The target was an HTH lysR-type domain-containing protein from unclassified Candidatus Hydrogenedentes, possibly just one domain of it. Its site was a mostly helical surface, mixing charged and hydrophobic side chains and bordered by a lysine-rich loop.

Target sequence: MHLKVSVRIIDSKGRRVFGDGIAELLMLVEETGTIASAARSMNMAYSKAWKIIRNFERALGKKALHCEKGGRKKGSAILTPDAKRLLKTFISTRKNCISFVKKSEKSLLAYFKR

Starting antibody Fv: VH: EVQLVESGGGVVQPGGSLRLSCAVSGFTDSSGQMHWVRQAPGKGLDWVSLITVLLENKYYADSVKGRFTISRDSSKNSLYLQMNSLRTEDTALYYCAKLIIEYTDDKNIKSMIWGQGTMVTVSS VL: DIQMTQSPSSLSASVGDRVTITCRASQSVIYSLNWYQQKPGKAPKLLIYVASNLQSGVPSRFSGSGSGTDFTLTISSLQPEDFATYYCQQSYDQRRTFGPGTKVDIK

Structure prediction before any mutation:
């Protein structure tokens, strides 16, 4: 038995604008070099991956990806500086939340016979 | 500095089971995939499995699917491979590997860190 | 699974030679192709990621090119420390298949 933590960024209307799914998608774009590969790695339709990225960009007010329009690396994508900074901060925040919850886990689980 | 140390290898009969472990040290807030990759003596690299860090999505090579299970213990910063129904063709040196991406303002720094490997021998 | 092939399976070369290794995928992997170097008794080392990006600390004599199904690793002037086996690996699909390897030996 263990505690599970999920960190989400919610707008003023209660809508999710960032979380683990979007974060992993962005990390996979950086790893694989394309949105198509990142989507495939998550077993996700390409159009869904783009919809997620567009919704995130709308909430951010800035682009999340630089996409190669043509030439030698057509179809390639990399994270923008703004997306990198958000992702780094999110990962750090998530890690800190998990560490804090772990300090309380023994106390909470003590109410359960084990 | 990031280090990976595999353990749990050994000699087992066909149909047997082993549990491999990979301890990760020196790790900060890097995120990325963790992998098992094997290499039979005198043979090439054979990708076995990966687990993603945030969603813990798990993927397997067809040759091990249904027999091997990858898992992660974030509290111990450890990666595991449970190997069941072992076959002679599973004999190999098993590497743990971790992708590290450092997100900087200029350019991302991408590294693949490998352990030394742990030997698994499946023989009658 | 996306199958990867490499050519040649082995080659002999002299220090200073230009060496070219090719990798072919059974379907398009766009740019999601990595190159690894492995020396006997050692773990593999990442050389090139996303087809053409040099890993930090990798000498500039190494270069990668290609897209889709056909990729090339080039060593412009072979050095004594470059005698090794080279593997391509696709990262397009969740199953990160390796090529069979190309052994580069001293002539």
């Amino acid at each position: 038995m263990h505690l599970k933590v999920s960190v989400r960024i919610i707008d003023s209307k209660g809508r999710r604008v960032f979380g683990d799914g979007i974060a992993e998608l962005l990390m996979l774009v950086e790893e694989t070099g394309t949105i198509a590969s990142a989507a495939r790695s998550m077993n996700m339709a390409y159009s869904k991956a783009w919809k997620i990225i567009r919704n995130f960009e709308r909430a951010l007010g800035k682009k999340a990806l630089h996409c190669e329009k043509g030439g030698r690396k057509k179809g390639s994508a990399i994270l923008t500086p703004d997306a990198k900074r958000l992702l780094k901060t999110f990962i750090s925040t998530r890690k800190n939340c998990i560490s804090f919850v772990k300090k309380s886990e023994k106390s909470l689980l003590a109410y359960f016979k084990r | 500095e990031v280090q990976l140390v595999e353990s749990g290898g050994g000699v087992v009969q066909p149909g047997g089971s082993l549990r491999l472990s990979c301890a990760v040290s020196g790790f900060t807030d890097s995120s990325g995939q963790m992998h098992w990759v094997r290499q039979a003596p005198g043979k090439g690299l054979d990708w076995v499995s990966l687990i993603t860090v945030l969603l813990e999505n798990k993927y397997y090579a067809d040759s091990v699917k249904g027999r091997f299970t990858i898992s992660r213990d974030s509290s111990k910063n450890s990666l595991y491979l449970q190997m069941n129904s072992l076959r002679t063709e599973d004999t190999a040196l098993y590497y743990c590997a971790k992708l590290i991406i450092e997100y900087t303002d200029d350019k991302n720094i991408k590294s693949m860190i490998w352990g030394q490997g742990t030997m698994v021998t499946v023989s009658s | 699974d996306i199958q990867m092939t490499q050519s040649p399976s082995s080659l002999s070369a002299s220090v200073g030679d230009r060496v070219t290794i090719t990798c072919r995928a059974s379907q398009s992997v766009i740019y999601s192709l990595n190159w690894y170097q492995q020396k006997p008794g050692k773990a593999p080392k990442l050389l090139i990621y996303v087809a053409s990006n040099l890993q930090s600390g990798v000498p500039s004599r190494f270069s990668g090119s290609g897209s889709g199904t056909d990729f090339t690793l080039t060593i412009s002037s072979l050095q004594p420390e470059d005698f090794a086996t080279y593997y391509c690996q696709q990262s397009y699909d969740q199953r990160r298949t390796f090529g069979p390897g190309t052994k580069v030996d001293i002539k």

Nothing was measured in a lab: every structure was computed, and each effect was judged from the modelled interface. Numbering runs sequentially along each chain. Binder residues are marked heavy or light, and unmarked residues are the target's.

The first variant was light S32->L in CDR-L1, where the serine lay against T32 and hydrogen-bonded to its backbone and to S37. Following this replacement, the complex showed severely impaired predicted binding. The model could not place the binder reliably, perhaps because leucine was too bulky here. The starting sequence remained the working design.

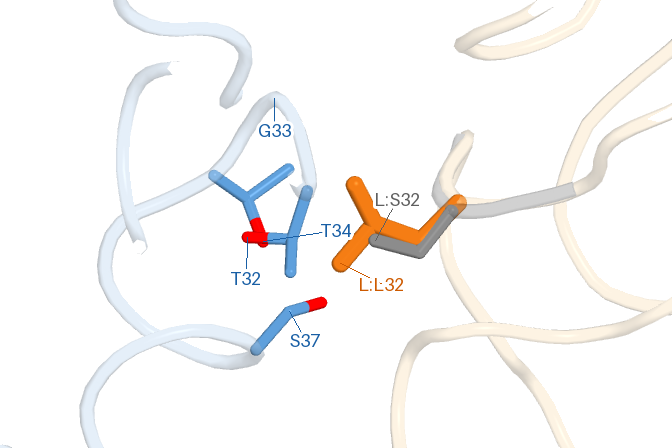
Light S32->L, overlaid on the earlier pose near T32, T34 and S37, with the old side chain gray, the new one orange and target residues blue. Only one of the repeated predictions is pictured each time, with dashes for its possible hydrogen bonds; a bond that most other predictions lack is treated as absent in the text.

Heavy K110->I changed a CDR-H3 lysine that only grazed E31. It was a probable improvement and entered the working design. Isoleucine rested against E30, and heavy D106 gained a backbone hydrogen bond to K84, although light D93 lost its salt bridge to R40. A branched side chain may have steadied the loop against glutamate's nonpolar stem.

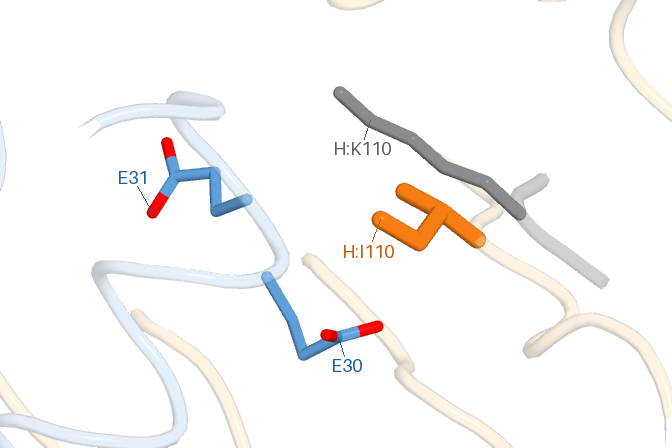
Heavy K110->I beside E30 and E31.

Heavy I101->D, light Y31->F and light R96->H came together. Heavy I101 had touched M27; light Y31 had lain along K73, K74 and S76, bonding to the R72 and K74 backbone; light R96 had formed a salt bridge with E31 and a hydrogen bond with S41. The predicted effect was highly unfavorable, and the variant was dropped. No dependable pose emerged. Adding an acid and removing a positive charge near the target's glutamates could have been responsible, but no replacement could be singled out.

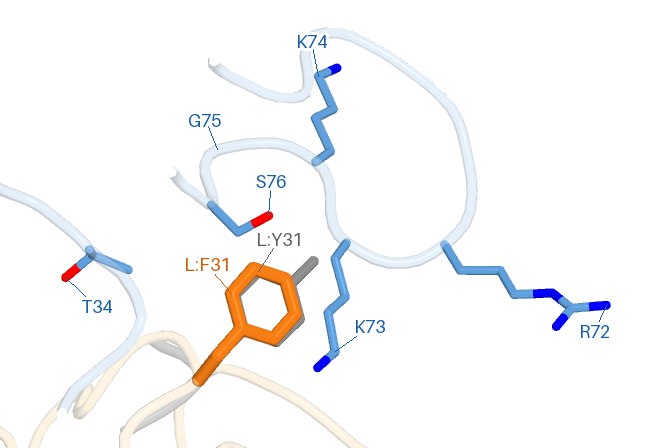
Light Y31->F, overlaid on the earlier pose near T34, R72, K73, K74 and S76.

Light R96->Y altered, on its own, that CDR-L3 partner of E31 and S41. The complex showed impaired predicted binding, so arginine stayed. Tyrosine hydrogen-bonded to E31, and heavy S31 reached M27, but the salt bridge and the bond to S41 were gone. A neutral hydroxyl was probably a poor substitute for a full charge.

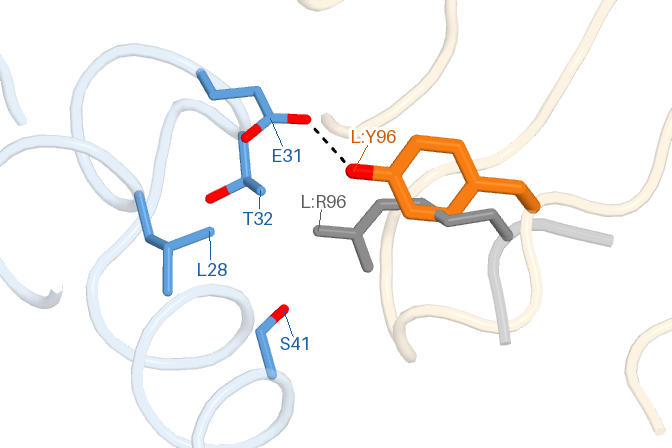
Light R96->Y near L28, E31, T32 and S41.

Light S32->A returned to the serine bonded to T32 and S37. This was a probable improvement and was carried forward. Alanine still touched T32 without those hydrogen bonds, while light Y31 took over the T34 contact from light I30 and light Q94 shifted from S41 to the R40 backbone. Taken with the leucine result, this suggested that smallness mattered more than polarity.

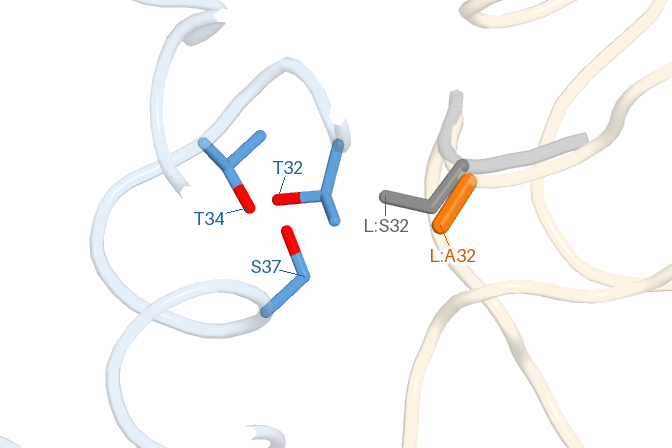
Light S32->A near T32, T34 and S37.

Heavy S30->Q lengthened a CDR-H1 residue that brushed I91 and R94. The predicted effect was neutral, and it was not kept. Glutamine leaned on K95, a flexible partner that probably offered little.

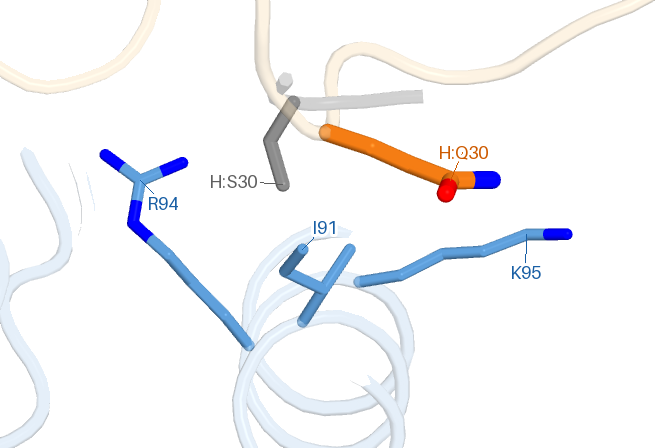
Heavy S30->Q near I91, R94 and K95.

Light D93->G removed a CDR-L3 side chain lying against R40. Predicted binding was essentially unchanged, and aspartate stayed. Glycine's backbone bonded to S41, light Q94 moved from R40 back to S41, and heavy N57 bonded to E24, so gains may have offset losses.

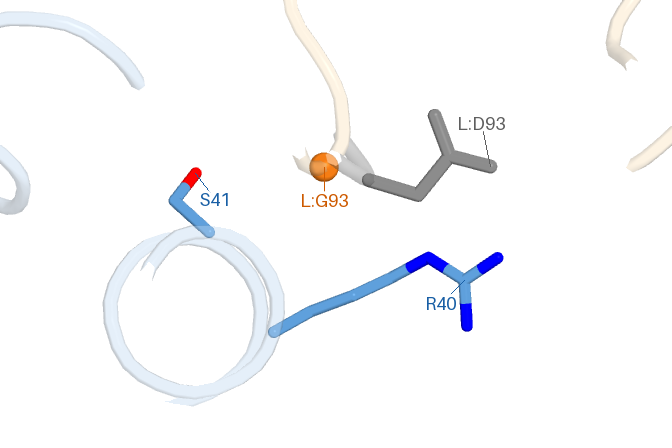
Light D93->G beside R40 and S41.

Light S52->P replaced a CDR-L2 serine hydrogen-bonded to K73. It was a probable impairment and was discarded. Proline scarcely reached K73, light N53 lost its own bond to that lysine, and light V50 left G33. The rigid ring, lacking a hydroxyl, likely disturbed the neighboring residues too.

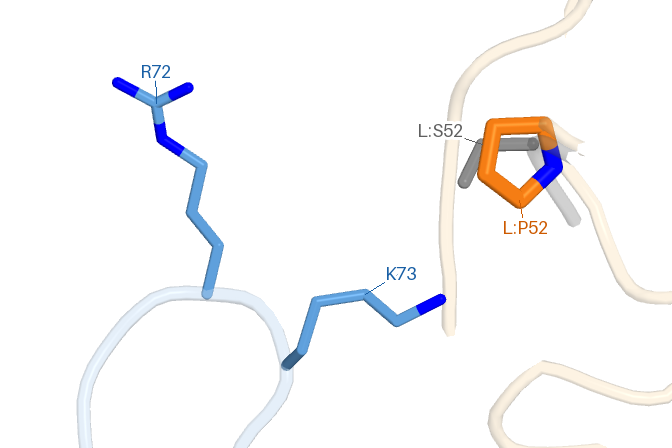
Light S52->P beside R72 and K73.

The next variant combined heavy Y103->H, light Y31->G and light Y49->H. These tyrosines had respectively rested on K84 and L87; covered T34, K73, K74 and S76; and skimmed E30 from the framework. The predicted effect was unfavorable, and none was kept. Heavy H103 bonded to E30 and touched L87 and K88, and light H49 bonded to the E31 backbone. Light G31, however, only grazed T32, and light V50 and light N53 released K73. Losing hold of the lysine-rich loop was a plausible cause, though not an isolated one.

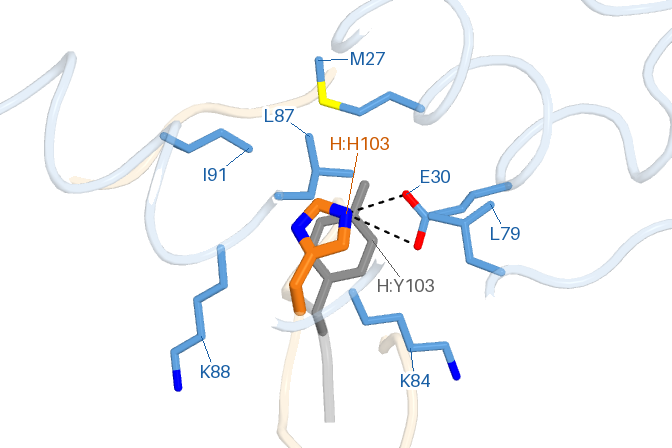
Heavy Y103->H near E30, K84, L87 and K88.

Heavy G32->L, heavy Y103->F and light Q94->Y were also made together. The glycine had hardly met M27, the tyrosine had lain on K84 and L87, and the glutamine had bonded to the R40 backbone. Following these replacements, predicted binding improved, and all joined the working design. Heavy L32 nestled against M27, L28 and E31, heavy F103 extended to K88, and light Y94 covered R40, S41 and N43. Heavy I110 also reached E31, while heavy Q33 lost its bond there and light A32 left T32. Burying more nonpolar surface may explain the combined gain.

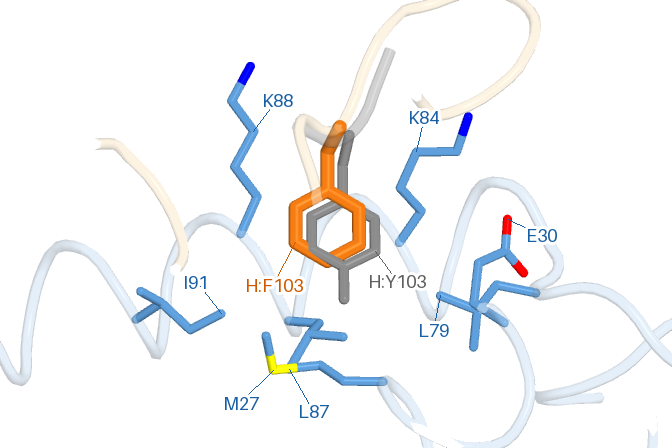
Heavy Y103->F near K84, L87, K88 and I91.

Heavy T104->V changed a CDR-H3 residue with a backbone hydrogen bond to K84. It was probably a wash, and threonine stayed. Valine made no lasting contact and heavy N108 lost its bond to K84, but new contacts from heavy I101 to E30 and light A32 to T32 may have compensated.

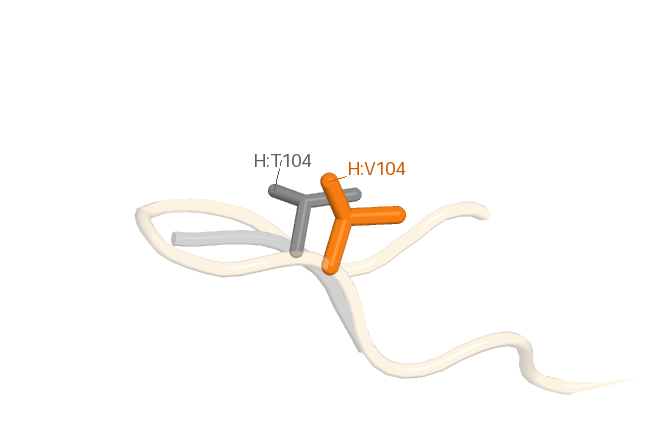
Heavy T104->V, with no target residue near enough to draw.

Light Y92->D replaced a CDR-L3 ring lying on S37 and R40, at a position whose backbone bonded to that of S41. The predicted effect was neutral, and it was not adopted. Aspartate kept the backbone bond, hydrogen-bonded to S37 and formed a salt bridge with R40. Light D93, which had regained that bridge, lost it, so one acid apparently just displaced another.

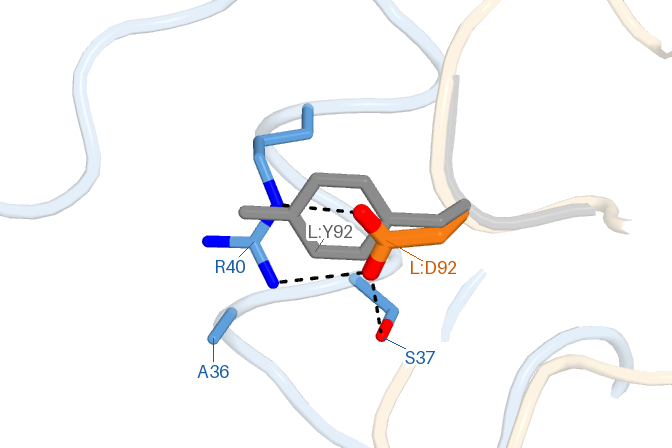
Light Y92->D near A36, S37 and R40.

Heavy F103->Y restored the hydroxyl to the ring against K84, L87 and K88. Predicted binding was about the same, and phenylalanine stayed. Tyrosine kept those contacts and added a backbone bond to K88, while heavy D106 lost its bond to K84. The earlier combined gain therefore probably came from heavy L32, light Y94 or both.

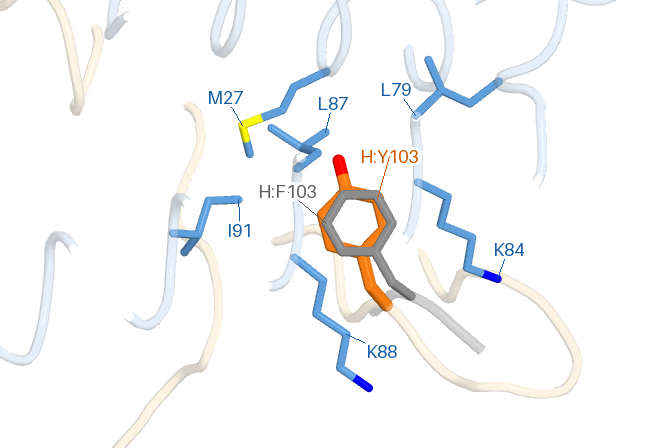
Heavy F103->Y near K84, L87, K88 and I91.

Light Y31->F, now alone, changed the tyrosine that covered T34, K73 and S76 and bonded to the K74 backbone. It was a probable wash and was not retained. Phenylalanine lost the bond but covered the same residues, suggesting that the ring was what counted. The earlier collapse thus more likely arose from heavy I101->D, light R96->H or both.

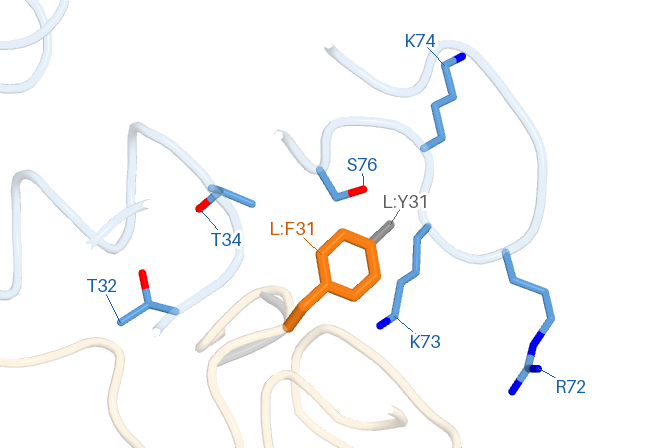
Light Y31->F near T34, K73, K74 and S76.

Heavy T104->S trimmed the threonine with the backbone bond to K84. The predicted effect was neutral, leaving the working design as it was. Serine preserved that bond, though heavy D106 lost its own. As with valine, side-chain identity seemed to matter little.

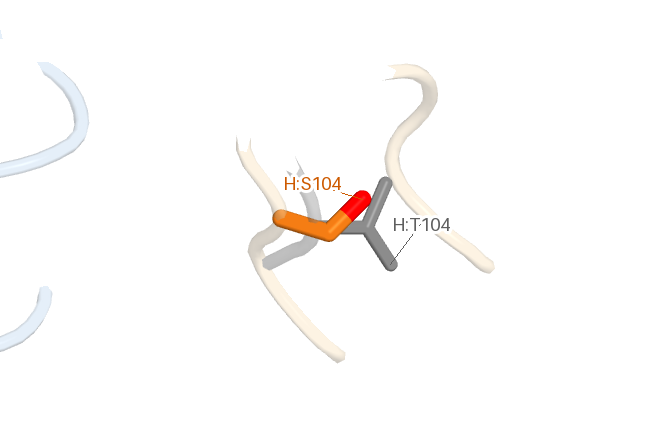
Heavy T104->S, with no target residue near enough to draw.

The best design carried heavy G32->L, Y103->F and K110->I with light S32->A and Q94->Y. Its interface was modelled with confidence, and its predicted binding was far better than at the start.

Final sequence: VH: EVQLVESGGGVVQPGGSLRLSCAVSGFTDSSLQMHWVRQAPGKGLDWVSLITVLLENKYYADSVKGRFTISRDSSKNSLYLQMNSLRTEDTALYYCAKLIIEFTDDKNIISMIWGQGTMVTVSS VL: DIQMTQSPSSLSASVGDRVTITCRASQSVIYALNWYQQKPGKAPKLLIYVASNLQSGVPSRFSGSGSGTDFTLTISSLQPEDFATYYCQQSYDYRRTFGPGTKVDIK

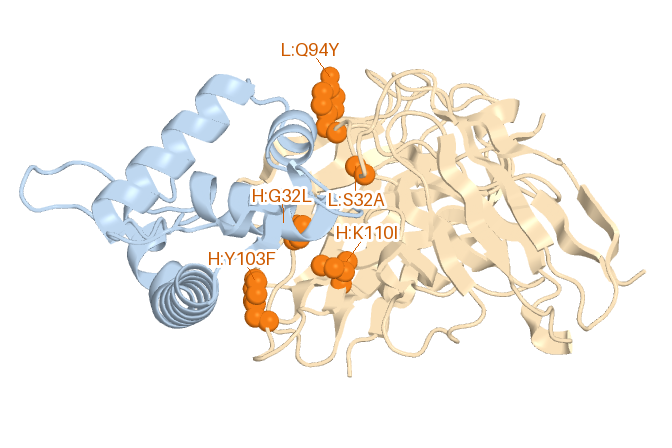
The whole final complex, with the target pale blue, the binder pale orange and side chains differing from the start as orange spheres.

Overall, the predictions favored nonpolar side chains around M27, L28, E30 and E31: isoleucine at heavy 110 and, less certainly, leucine at heavy 32. Arginine at light 96 supplied the counter-charge to E31. Heavy T52, L54 and L55 held the area around E24 throughout but were never varied.

Around that center, the predictions favored a small residue at light 32, an aromatic ring at light 31 against T34 and K73, and serine at light 52 bonding to K73. Either phenylalanine or tyrosine suited heavy 103 against K84, L87 and K88, and tyrosine at light 94 may have helped beside R40. Heavy 30 and 104 and light 92 and 93 tolerated the replacements tried.

The changes predicted to be worth avoiding were bulk at light 32, proline at light 52 and loss of the charge at light 96. Aspartate at heavy 101 and glycine at light 31 were also suspect, though seen only in combinations.